Q: What surface of the target does this nanobody cover?

A: The target is a TfoX N-terminal domain-containing protein from Microbacterium, possibly just one domain of it. The surface in question is made mostly of strands and loops, with a few helix residues, and it mixes nonpolar and charged side chains.

Q: Here are the starting sequences.

Target: MVDHAARDRAHEAFDPIAQRYLARDGVDIGRMFGSEGLRVRGKVFAFVGFDGGLILKLPEARVDEISAEGWGTRMAMRGRPMREWAVLDVDELAHWDAAVGEAFAFVDELTE

Nanobody binder: QLQLVESGGGLVQPGGSLRLSCEASGFDVLIRFEGWYRQAPGKQRELVAYITSNDIIDYADSVKGRFTISRDNAKNTVYLQMNSLRPEDTAIYYCAKHVITPRLDLEDYWGKGTPVTVSS

How is each design judged?

A: Structures and outcomes alike come from a prediction model and its scoring of the interface, not from lab measurements. Each design is compared with the parent sequence, meaning the best one so far.

Q: What does H98A, in the binder's CDR3 loop, do?

A: Predicted binding is improved, and this design becomes the parent sequence. With H98, the model cannot place the binder on the target with any confidence. With alanine it can, and A98 rests against the target's M32 and F33. A methyl group plausibly fits beside these nonpolar side chains where a larger, more polar ring does not.

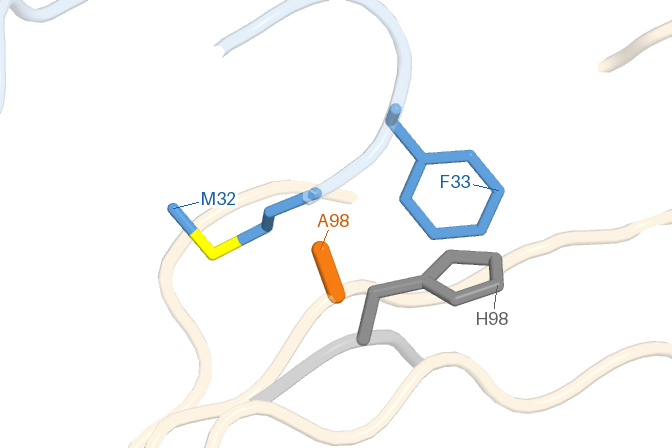
H98A is shown beside target M32 and F33, with the old side chain gray, the new one orange and the target's residues blue. Throughout, dashed lines are the polar contacts of just the one model drawn; a bond that most other predictions lack is treated as absent in the text.

Q: And D105R, also in CDR3?

A: Computed binding goes down sharply, so the parent sequence stays. D105 forms a salt bridge with target K43, whereas the arginine design has no reliable pose. In this parent, trading that attraction for a positive charge near the lysine may be the cause.

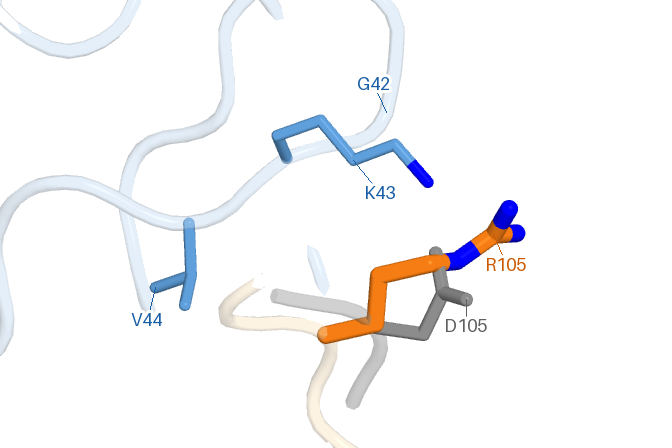
D105R is laid onto the parent's pose, near target G42, K43 and V44.

Q: How does I56A, in CDR2, fare?

A: It is inferior by the score and is set aside. I56 lies against target D51, and with alanine the binder's placement becomes uncertain. The longer side chain probably supplies packing that a methyl group cannot reach far enough to make.

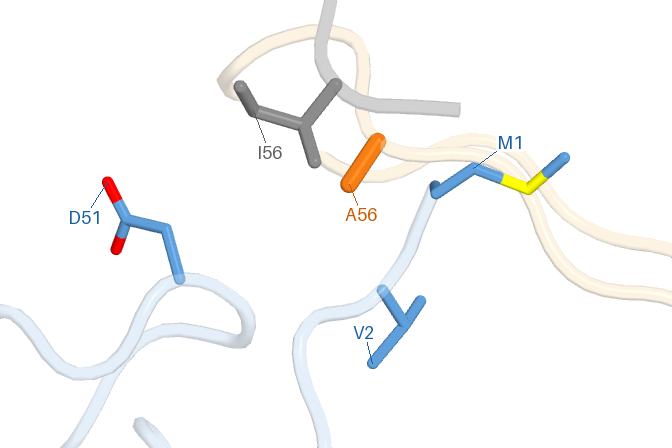
I56A appears with target M1, V2 and D51.

Q: What about N54Y, in the same loop?

A: The swap is predicted to be very damaging and is dropped. N54 only grazes target D51 and A76, yet the tyrosine design yields no dependable complex. Such light contacts explain little, though there may be too little room for an aromatic ring.

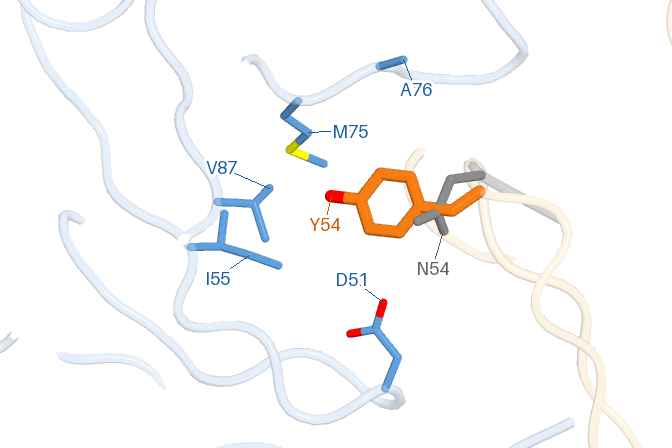
N54Y is overlaid on the parent's pose among target D51, I55, M75 and A76.

Q: What happens with the binder's F33M, in CDR1?

A: Predicted binding is essentially unchanged, and the parent sequence keeps its phenylalanine. Both side chains pack against the target's own F33 and F50. This aromatic patch seems to accept a flexible nonpolar chain about as well as a ring.

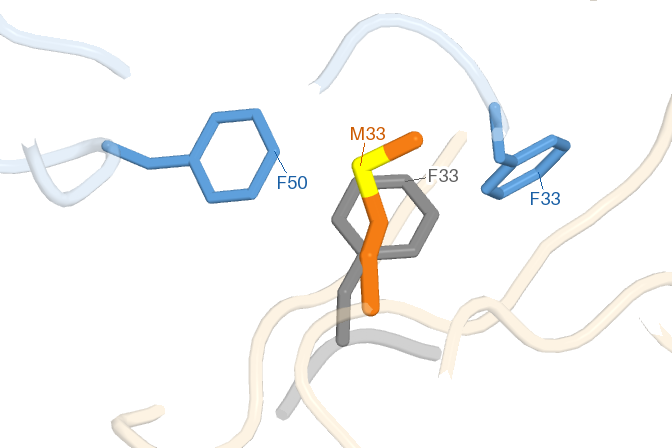
The binder's F33M is shown against target F33 and F50.

Q: How does D108L, in CDR3, compare?

A: It is far inferior by the score, so D108 stays. The aspartate sits against target F33, while the leucine design cannot be placed reliably. Leucine might seem the more natural partner for a phenyl ring, so that contact does not explain the loss.

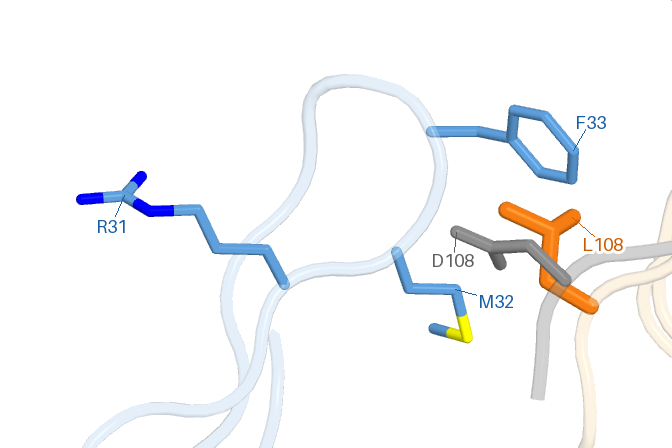
D108L is set into the parent's pose beside target R31, M32 and F33.

Q: What does D105N do in CDR3?

A: Predicted binding is reduced, and the swap is not kept. Asparagine has nearly the shape of aspartate but lacks the charge for a salt bridge with target K43, and the pose becomes doubtful. This suggests that the charge pair helps hold this particular parent in place.

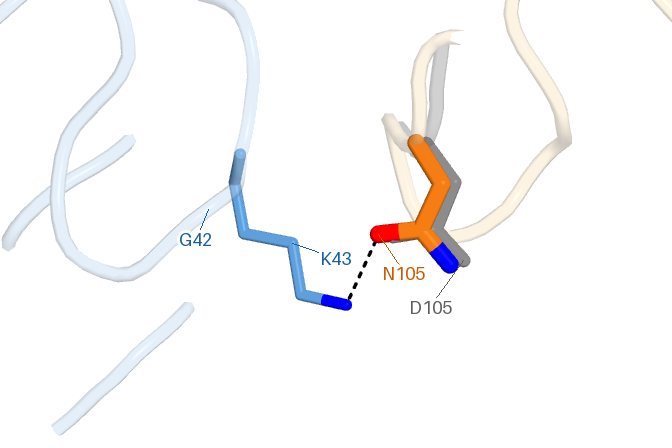
D105N appears next to target G42 and K43.

Q: And E34Y, in CDR1?

A: Computed binding goes down steeply, leaving the parent sequence as it is. E34 makes a salt bridge with target R78, and with tyrosine the model finds no convincing arrangement. A bulky neutral ring presumably cannot replace the carboxylate as a partner for that arginine.

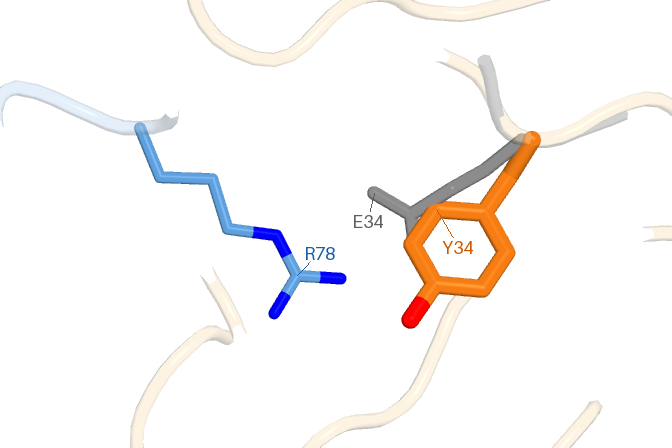
E34Y is laid onto the parent's pose beside target R78.

Q: What comes of I100L, in CDR3?

A: It is predicted to be highly damaging, and I100 is retained. The isoleucine nestles against V44, F47 and W85 on the target's strands, but the leucine design has no trustworthy pose. The two side chains match in size and differ in where they branch, so this nonpolar patch may be selective for shape.

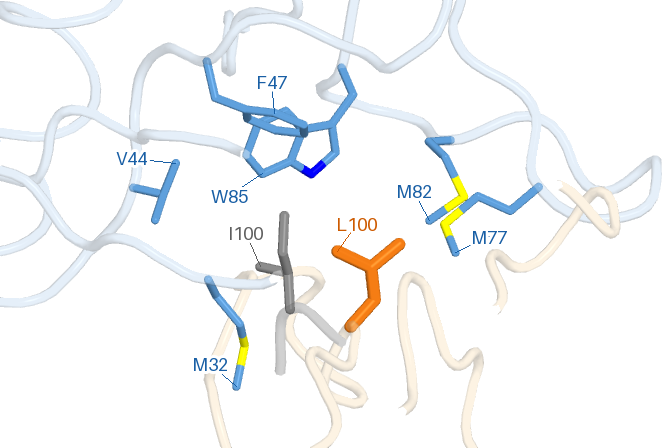
I100L is shown among target residues including V44, F47 and W85.

Q: How does R32I, in CDR1, turn out?

A: It is superior by the score, and the parent sequence now carries R32I/H98A. R32 packs against target F47, whereas I32 meets both F47 and M32. Elsewhere, binder L106 gains contact with target R31, and binder R103 no longer sits close to the like charge of target K43. Isoleucine probably suits these nonpolar neighbours better than a charged side chain, though the changes in CDR3 may contribute too.

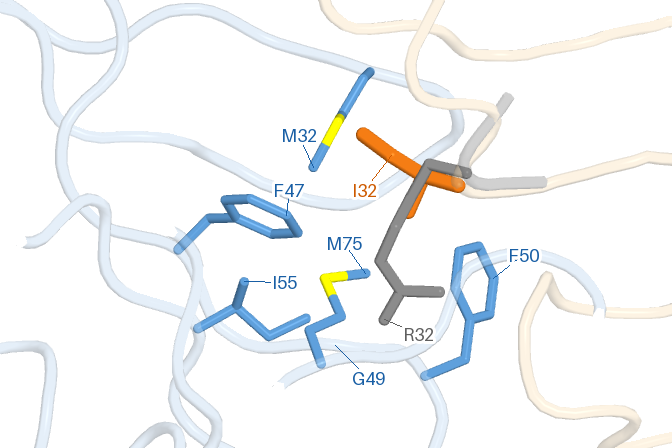
R32I is shown with nearby target residues including M32, F47 and F50.

Q: What about its neighbour, I31V?

A: The swap is predicted to be tolerated, with no real gain, and is not carried forward. I31 merely brushes target M77 and R78, while V31 packs against them. Meanwhile, binder N73 loses a hydrogen bond to R78, so the changes may offset each other.

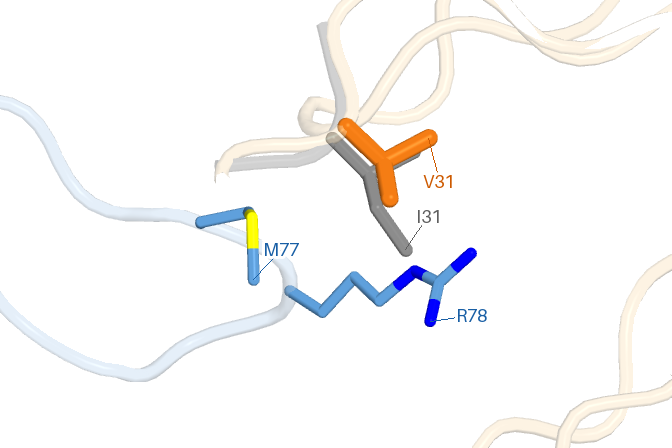
I31V appears beside target M77 and R78.

Q: What does N54D do in CDR2?

A: Computed binding goes down, and N54 stays. In the current parent, the asparagine forms a hydrogen bond with target D51. Aspartate instead puts a negative charge beside that carboxylate, probably exchanging attraction for repulsion. Together with N54Y, this points to a preference for a compact, neutral hydrogen bond donor.

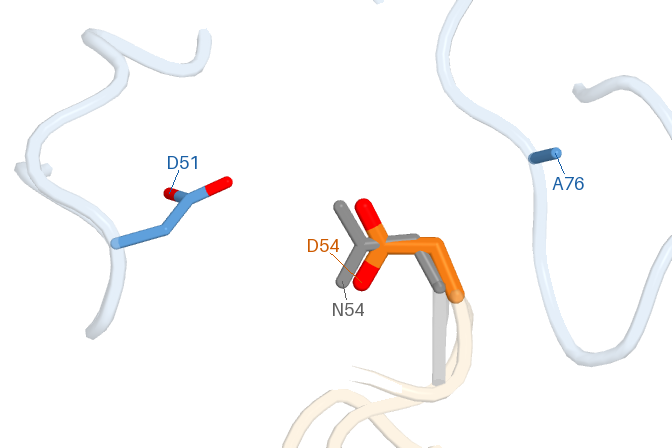
N54D is shown with target D51 and A76.

Q: And V29L, in CDR1?

A: Predicted binding is about the same, so the parent sequence stands. Valine and leucine each make only glancing contact with target M77 and R80. The position appears too peripheral for one extra carbon to matter.

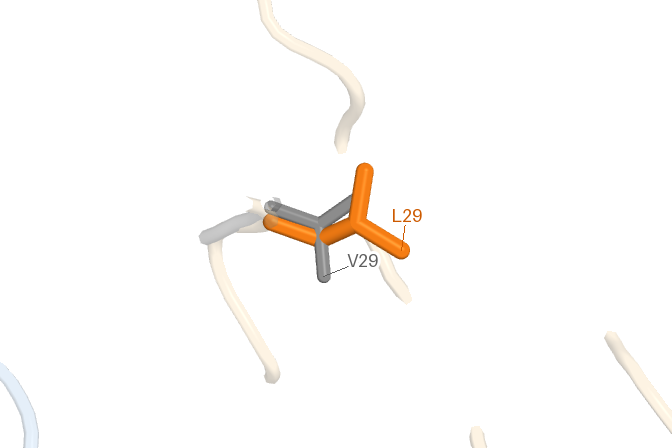
V29L is shown with no target residue near enough to be drawn.

Q: How does A98R, in CDR3, fare?

A: Predicted binding is greatly reduced, and alanine remains. A98 packs against target F33 in this parent, whereas arginine only skims R31, M32 and F33. Target R78 also loses its backbone hydrogen bond with binder S53 and its hydrogen bond with binder N76. A long, charged side chain seems to fit poorly enough to disturb other parts of the interface.

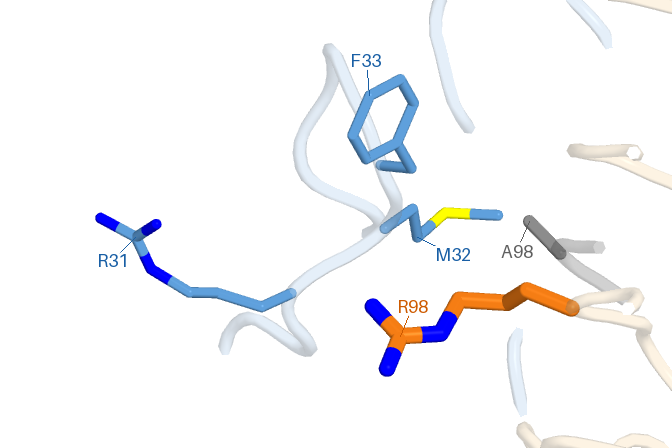
A98R appears with target R31, M32 and F33.

Q: What does D105R do in the R32I/H98A parent?

A: Computed binding goes up sharply, and the swap joins the parent sequence. D105's salt bridge with target K43 gives way to one between R105 and target E112. The arginine also forms hydrogen bonds to the backbone of target R41 and G42 and packs against G42. Its reach and its several donor groups plausibly suit this loop.

Contacts shift elsewhere too. Binder I31 now packs against target M77, binder I32 trades target M32 for F50, and binder Y50 gains a hydrogen bond to target R7. Binder I100 loses contact with target F47, and binder R103 loses a backbone hydrogen bond to target K43.

The same swap is predicted to be very damaging in the earlier parent, which differs only in having R32. Its effect therefore depends on R32I, perhaps because I32 lets the binder settle where R105 can reach its new partners.

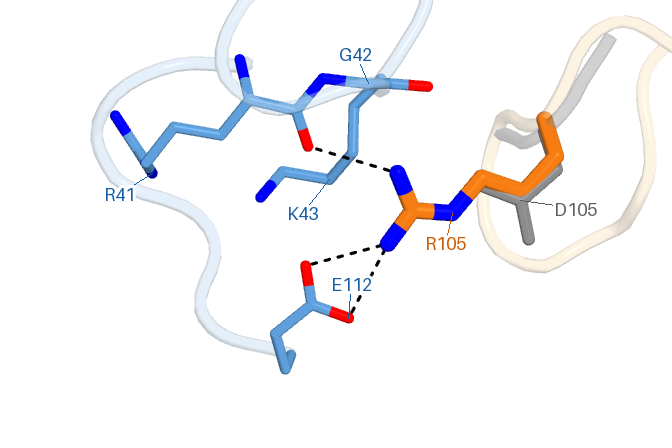
D105R is shown with target R41, G42, K43 and E112.

Q: What happens with A98L, in CDR3?

A: The design is far inferior by the score and is set aside. Leucine keeps alanine's contacts with target M32 and F33 and adds F47. However, binder I32 comes away from target F50, and binder Y50 loses its hydrogen bonds to target R7 and the F50 backbone. The added bulk seems to gain local packing at the expense of the wider fit.

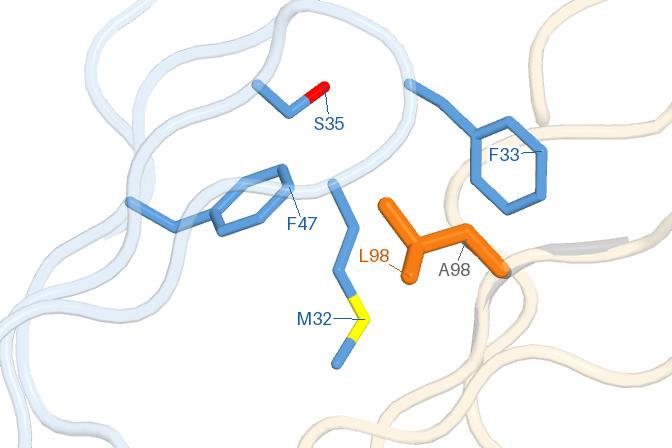
A98L appears among target M32, F33, S35 and F47.

Q: And A98S, at the same position?

A: Predicted binding is reduced, so A98 is kept. Serine packs against target F33 and forms a hydrogen bond to its backbone, but gives up alanine's contact with M32. Binder I32, I100 and L106 gain contacts with target M32, F47 and V44, respectively, while the same I32 and Y50 contacts disappear as with leucine. Even a small polar group here may shift the binder unfavourably.

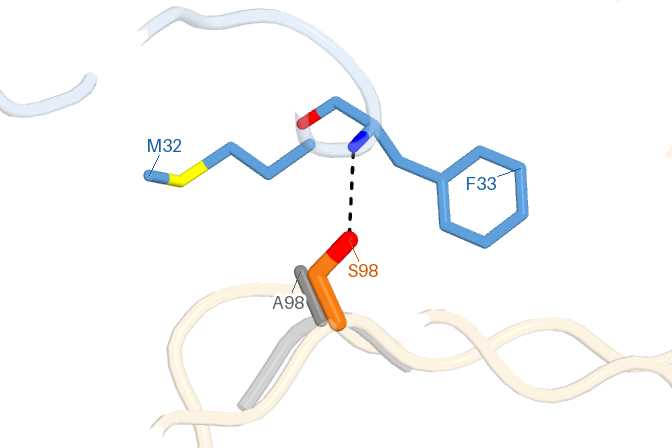
A98S is shown beside target M32 and F33.

Q: Which design ranks highest overall?

A: R32I/H98A/D105R does. It is far superior to the start by the score, and its interface is predicted with confidence.

Its sequence is: QLQLVESGGGLVQPGGSLRLSCEASGFDVLIIFEGWYRQAPGKQRELVAYITSNDIIDYADSVKGRFTISRDNAKNTVYLQMNSLRPEDTAIYYCAKAVITPRLRLEDYWGKGTPVTVSS

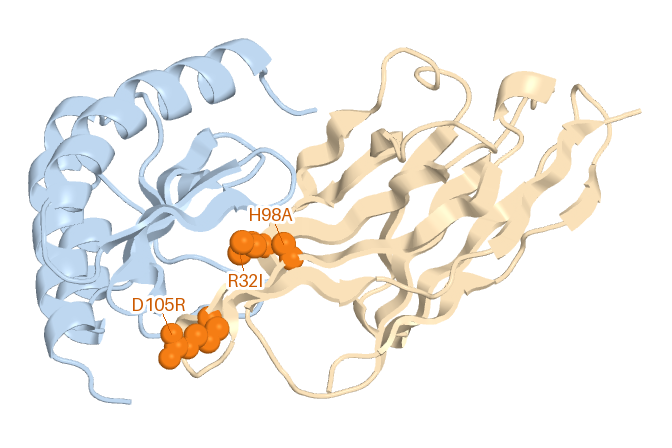
The whole complex has the target in pale blue and the binder in pale orange, with the R32I/H98A/D105R side chains as orange spheres.

Q: What does this target want from a binder?

A: The predictions favor well-fitted nonpolar side chains over the target's M32, F33, V44, F47, F50 and W85. On the binder, that means alanine at 98, isoleucine at 32 and 100, and phenylalanine or methionine at 33.

Around that core, they favor matched polar partners: binder E34 for target R78, a neutral N54 for target D51 and, provided I32 is present, R105 for target E112 and the R41 and G42 backbone. They also favor keeping the binder's I56, which packs against the target's N-terminus and D51, and its D108, although the reason there is unclear. Binder positions 29 and 31 tolerate the modest nonpolar swaps tried.

The predictions weigh against bulk or polarity at binder position 98, a ring or negative charge at 54, tyrosine at 34, alanine at 56, and leucine at 100 or 108. They favor judging each swap across the whole interface and in its own parent sequence, since a new local contact can cost others farther away.